# Designing a nanobody against HapK

The target is HapK, a REDY-like protein from an Actinomycetes bacterium; the sequence may represent one domain of it. The site combines helices with neighboring strands and mixes hydrophobic and charged side chains.

Target sequence: MKIFVLYRLKDGVSFDTYKRWSLGEDQPTLRVHTDVARFSVYATTAADASTAPYDVVEEIEVADLEAWTRVTESSDVKALGPAFEGFVDPDSVCILLGEEIAE

Starting nanobody: QVQLVESGGGLVQAGGSLRLSCAASGSIFSGSDVGWYRQAPGKQRELVAAISYGGDTDYADSVKGRFTISRDNAKNTVYLQMNSLKPGDTAVYYCNLELLLRMVEFSYWGQGTQVTVSS

Predicted complex (target, then binder):
């Protein structure tokens, strides 16, 4: 199953600082978990406006929500919480559960 | 949208039994922790029993040995078997579903079901 996590960065947050944390801390921590089949992070912009509704889109692949909960409740992933809360506008967070339309 | 529907409440004599059910709509049940809470008039809502997404259970001291929580992930349903009921168990019982997705906590509540235990 796919999980999409969409959010804006807080006003005053440097995108370069977020990117360093994403590449150096967040992504490596999530990717050591065997339950995470894929984790990709995209910087996003609106095609038609200077201000996008989201700055970041995360694409996560897991077998099911039980597998994802095992990952998110692990101590190493929980330790990412303070930094994530410092970067991300909490009112902007949108989480979508996706199944591929196929066949 | 996630909706929780409690059922199985009613009027019962002291020493009797009831089985509460909480049916969840939506796709988030299997990754969620589920709890039964109760609220008597003029009192704060209190935890009665909880079951984790992995099946680990916890109980309030006042119900240990009398109540059993269980879950059926195939049916998106949590049960509370209540045995040896006492007048002090009289309350509205609420189902709560909690899930942590990417540092965002989701919490959902049912409408509640009344349990009345007569002496």

Numbering runs sequentially along each chain, without an antibody scheme. All complexes here are modeled, so every binding outcome is a prediction rather than a measurement. Each round places mutations in the binder and compares the result with the reference, the best design so far.

## CDR1 and CDR3 against the helices

Round 1 makes I28->L and M103->F, a pair predicted to be beneficial. Binder position 28 still packs against target L65, and F103 takes over the methionine's contacts with target V77, L80, G81 and F84. A rigid aromatic ring plausibly suits this hydrophobic patch, although neither mutation is tested alone. Binder L100 loses its backbone hydrogen bond to target T72, and binder R102 its packing on target W68, yet this design becomes the reference.

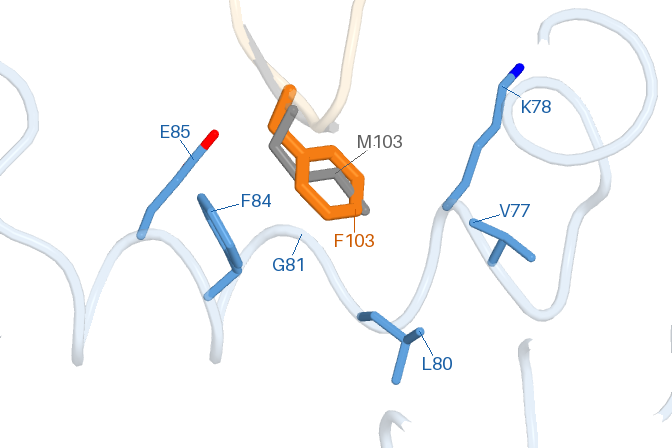
M103->F beside target V77, L80, G81 and F84, with the old side chain in gray, the new one in orange and target residues in blue. Each close-up shows one of several predicted models, with close polar atoms joined by dashes; the text counts only contacts that most of the models share.

## CDR2 and the polar helix face

Round 2 combines S30->H, Y53->L and L100->F, and is predicted to bind more weakly. In the reference, binder Y53 lies across target E66, T69, R70 and E73, whereas leucine reaches only E66 and T69. Positions 30 and 100 remain peripheral, so the reduced coverage is a likely cause. The reference stays.

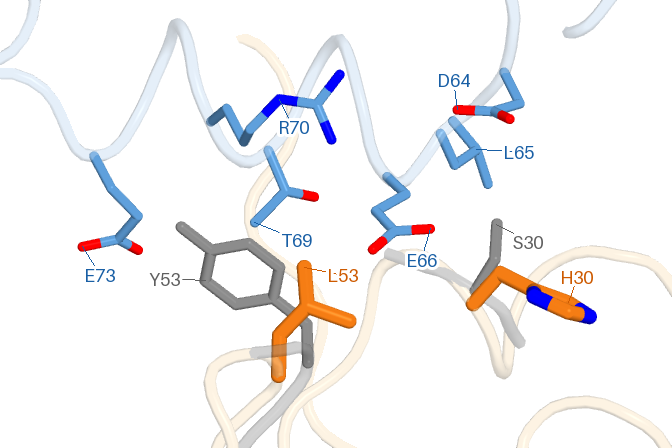
Y53->L and S30->H near target L65, E66, T69, R70 and E73.

In round 3, Y53->M with L99->M is predicted to be harmful and is dropped. M53 keeps target E66, T69 and R70 but misses E73, while position 99 only grazes target L65 before and after. A flexible chain may be a poor substitute for a flat ring, even though binder L28 gains packing on target L97.

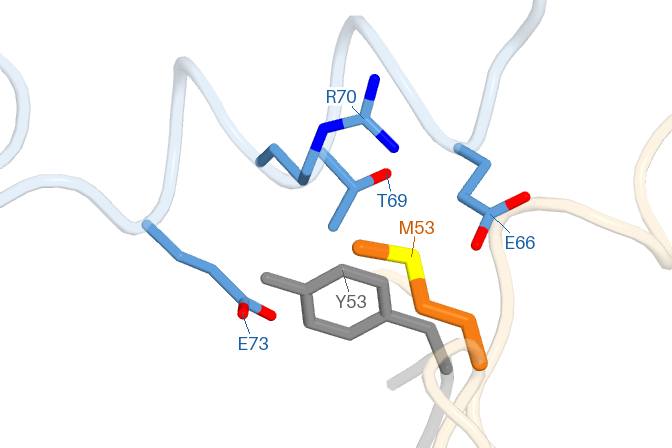
Y53->M against target E66, T69, R70 and E73.

Round 4 introduces S27->W, Y53->W and R102->D, which together are predicted to be strongly deleterious. The variant has no reliable placement on the target and is discarded. In the reference, binder R102 packs on target V5 and F84 and forms salt bridges with target D26 and E58. Aspartate would bring negative charge toward those acids, though the two new tryptophans may also contribute.

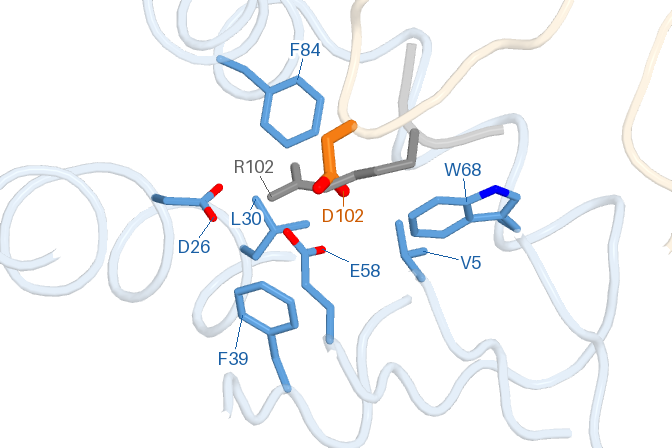
R102->D with target V5, D26, E58 and F84.

With S27->T and Y53->R, round 5 is predicted to bind much more weakly and is set aside. T27, like the serine, makes only glancing contact. R53 forms a salt bridge with target E73 and keeps T69, but gives up E66 and R70, and binder G31 loses its backbone hydrogen bond to target T69. A new charge pair apparently cannot repay these losses.

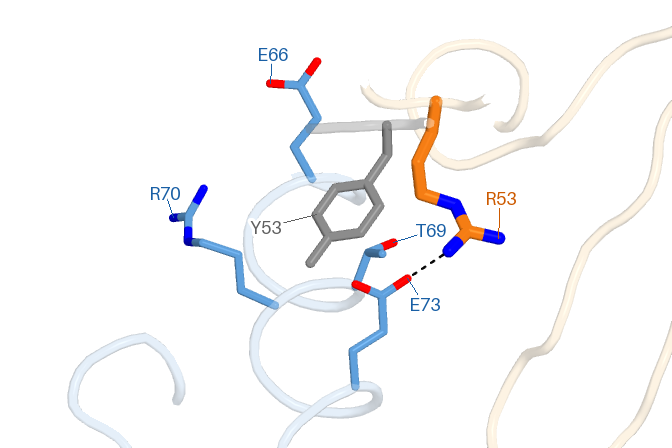
Y53->R beside target E66, T69, R70 and E73.

## CDR3 between helices and strands

Round 6 pairs L100->M with R102->H, and the predicted effect is very harmful. Position 100 still only brushes target T72. H102 packs on target V5, E58, W68 and F84 and hydrogen bonds to E58, but the salt bridges disappear. Histidine is shorter than arginine and mostly uncharged, which probably explains the loss. The reference is unchanged.

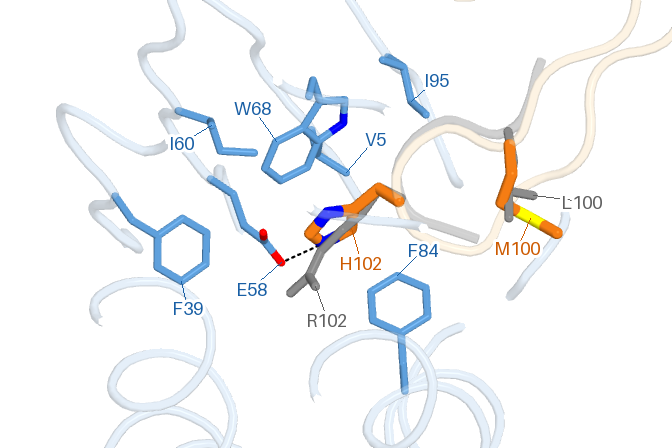
R102->H and L100->M, with target V5, E58, W68 and F84.

The mutations of round 7, G54->D, L100->T and V104->L, are predicted to be neutral. Position 54 has no lasting contact, position 100 stays marginal, and L104 packs on target V93 and I95 as valine does. These positions seem to allow some latitude, but nothing is carried forward.

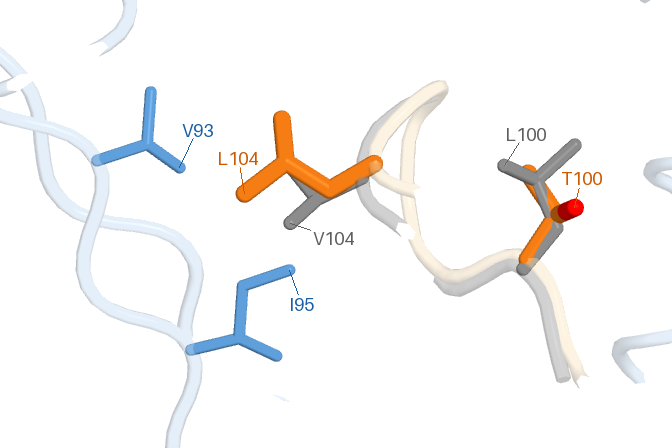
V104->L and L100->T, with target V93 and I95.

Round 8 tries Y53->F and R102->F, with a strongly deleterious predicted result. No dependable pose emerges, and both are dropped. Phenylalanine lacks the tyrosine's hydroxyl and, probably more seriously, the charge that binder R102 offers target D26 and E58.

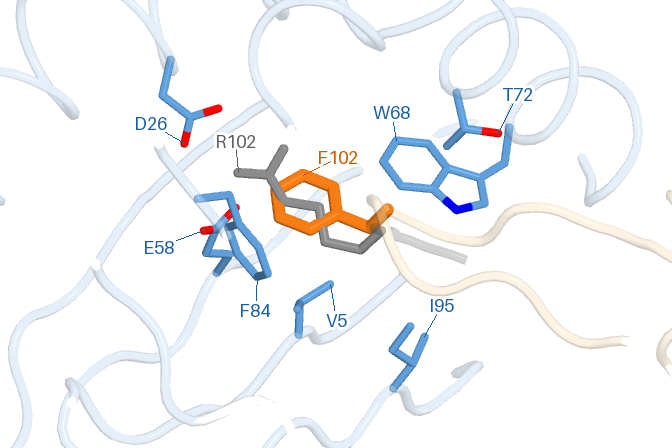
R102->F among target V5, D26, E58, W68 and F84.

In round 9, L99->D plus L101->I is predicted to bind far more weakly, and the reference stands. Binder L99 normally skims target L65, and binder L101 packs on target I95. The variant's pose is uncertain, so any explanation is tentative: aspartate may sit badly in hydrophobic surroundings, or isoleucine's branching may disturb the loop.

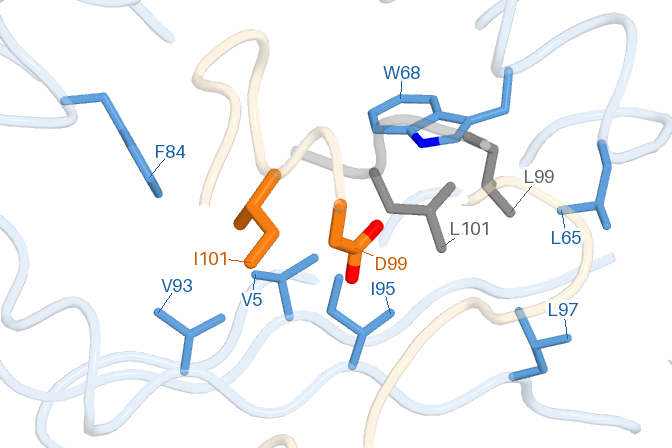
L101->I and L99->D near target L65, V93, I95 and L97.

Round 10, Y53->A with R102->S, is predicted to be severely harmful and is not kept. The model cannot settle on a binding position. Such short side chains presumably can neither cover the target helix around T69 nor reach target D26 and E58.

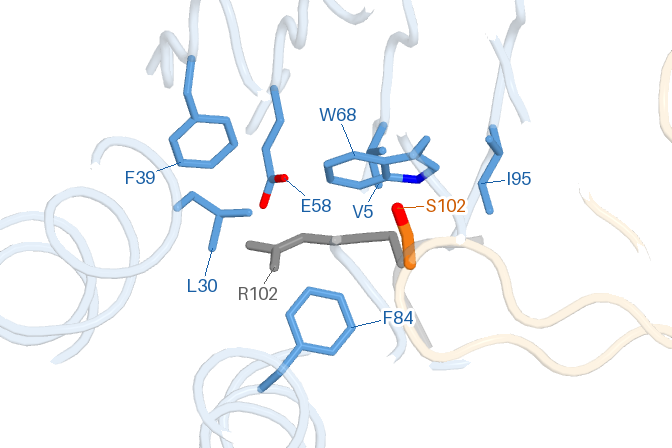
R102->S with target V5, F39, E58, W68 and F84.

## Contacts around target T69 and I95

Round 11 brings together G31->T, Y53->M and V104->S, and is predicted to bind much more weakly. It too lacks a trustworthy pose and is abandoned. Y53->M retains a pose in round 3, so suspicion also falls on the other mutations. Threonine may crowd the spot where binder G31 hydrogen bonds to target T69, and serine offers target V93 and I95 little hydrophobic surface.

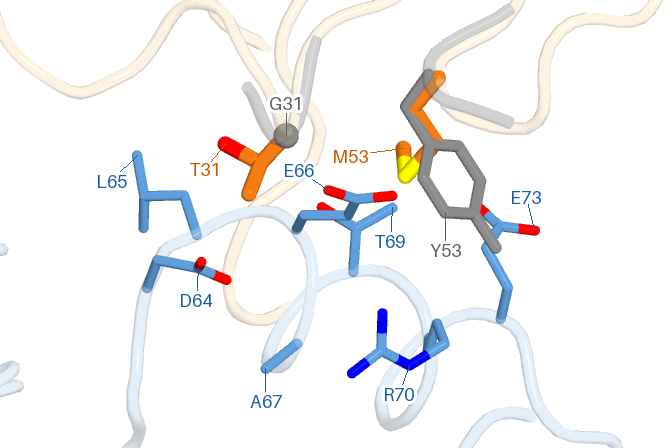
Y53->M and G31->T near target L65, E66, T69 and R70, with the variant laid onto the earlier design's pose.

For round 12, G54->S, E105->L and F106->Y are predicted to be helpful, giving a new reference. Positions 54 and 105 make no persistent contact before or after, and Y106 packs on target I95 just as phenylalanine does. The contacts do not explain the gain.

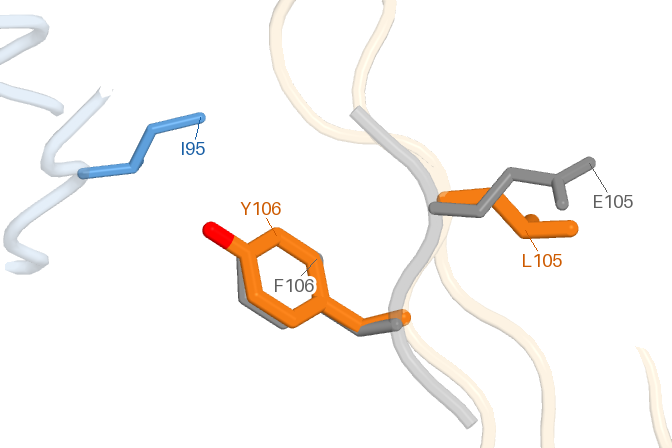
F106->Y and E105->L, with target I95.

Round 13 makes Y53->Q, L99->I and R102->L, a set predicted to be highly deleterious and not retained. Q53 trades the ring's packing for hydrogen bonds to target T69 and E73, and binder G31 loses its bond to T69. I99 packs more closely on target L65 and T69. L102 contacts target V5 and W68 but cannot form salt bridges, again suggesting that hydrophobic contact alone is insufficient there.

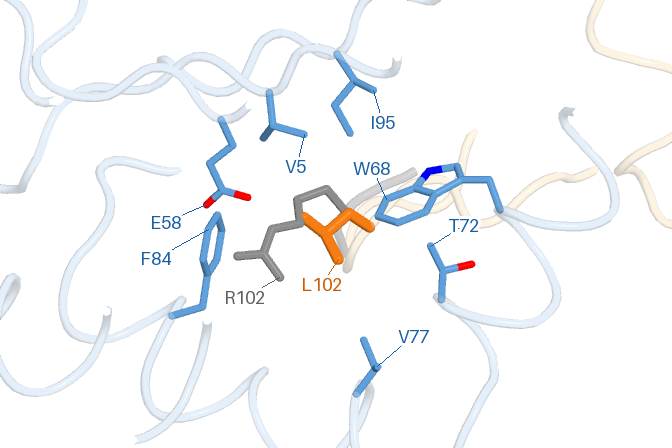
R102->L beside target V5, E58, W68 and F84.

In round 14, G31->E and L100->I are predicted to weaken binding greatly, so the reference holds. E31 packs on target L65 and E66 and hydrogen bonds to T69, while position 100 loses its faint contacts. Meanwhile binder L28 leaves target L65, and binder Y53 leaves target E66 and R70. A side chain in place of glycine may push these loops away, especially an acid beside target E66.

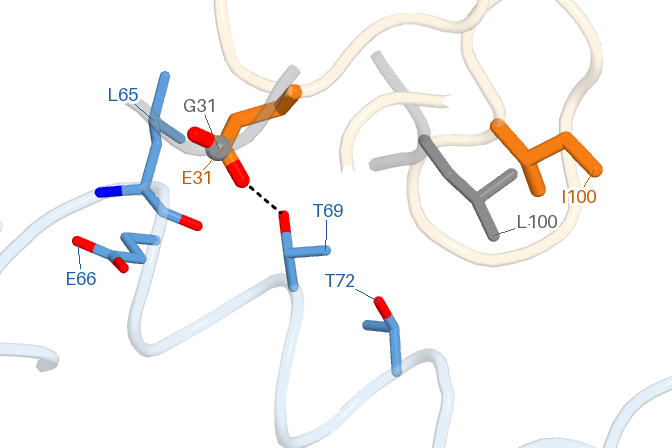
G31->E and L100->I with target L65, E66, T69 and T72.

## The flank at target L65 and L97

Round 15 combines L28->Y, Y53->W and L101->Q, which is predicted to be very harmful and is rejected. Y28 keeps target L97 and hydrogen bonds to the backbone of target I95, but leaves L65. W53 keeps the tyrosine's partners, and Q101 still meets target I95, now with a polar side chain. Binder V104 loses I95, while binder F103 gains target K78. Poorer hydrophobic packing around I95 is one possible cause.

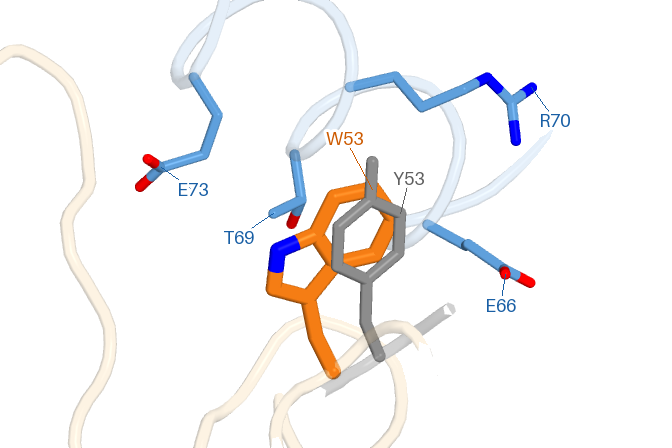
Y53->W against target E66, T69, R70 and E73.

Round 16 introduces S32->A, L99->I and L100->V, and is predicted to bind more tightly. Position 32 stays clear of the target, position 99 still grazes target L65 and T69, and position 100 grazes target W68 and T72. With contacts unchanged, one guess is that the beta-branched residues steady CDR3. This design becomes the reference.

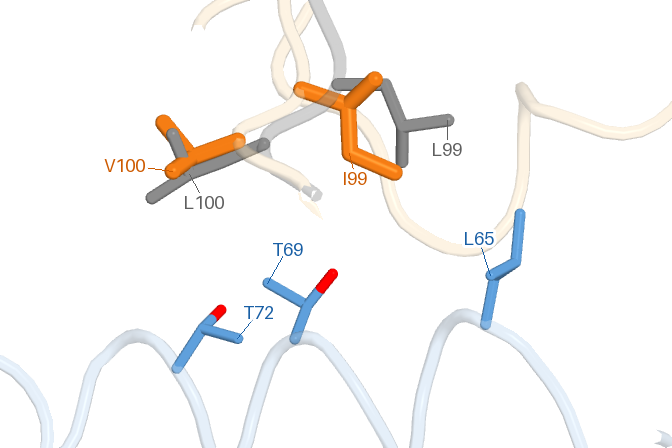
L99->I and L100->V near target L65, T69 and T72.

In round 17, S27->L with L28->M is predicted to be harmless but no improvement. Light contacts become real packing: L27 on target L97, M28 on target L65 and L97, and binder I99 on L65. More contact on this flank need not improve a design, and the reference is retained.

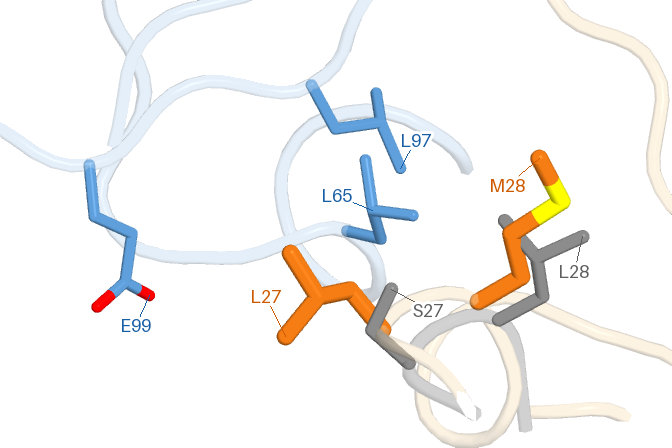
S27->L and L28->M beside target L65 and L97.

## The whole interface

The best design is that of round 16, carrying the mutations of rounds 1, 12 and 16. It is predicted to bind far more tightly than the start, and its interface is modeled with confidence.

Final nanobody: QVQLVESGGGLVQAGGSLRLSCAASGSLFSGADVGWYRQAPGKQRELVAAISYSGDTDYADSVKGRFTISRDNAKNTVYLQMNSLKPGDTAVYYCNLEIVLRFVLYSYWGQGTQVTVSS

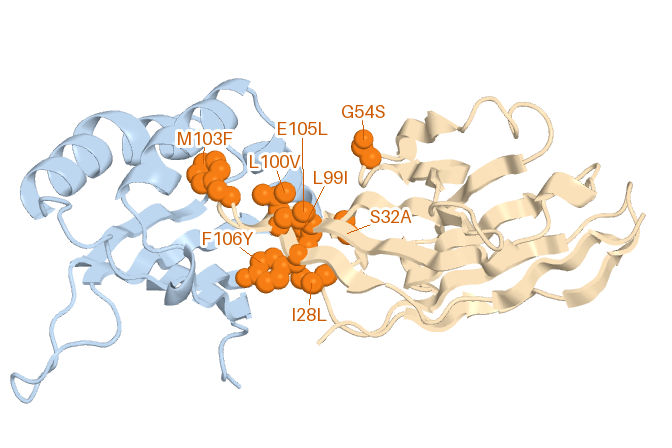
The final complex, with the target in pale blue, the binder in pale orange and side chains that differ from the start as orange spheres.

The predictions favor a long, positive side chain at binder position 102, where arginine pairs with target D26 and E58 and packs on V5 and F84. They favor tyrosine at 53 across target E66, T69 and R70, and glycine at 31, whose backbone bonds to T69. Every variant replacing one of these fares worse, though always with accompanying mutations.

Hydrophobic packing completes the favored interface: binder F103 on target V77, L80, G81 and F84, binder L101 and Y106 on target I95, and binder V104 on target V93. The predicted gains come with conservative or peripheral changes. The models argue against removing the charge at 102, enlarging 31, placing polar side chains at 99, 101 or 104, and giving up established packing for a new hydrogen bond or salt bridge.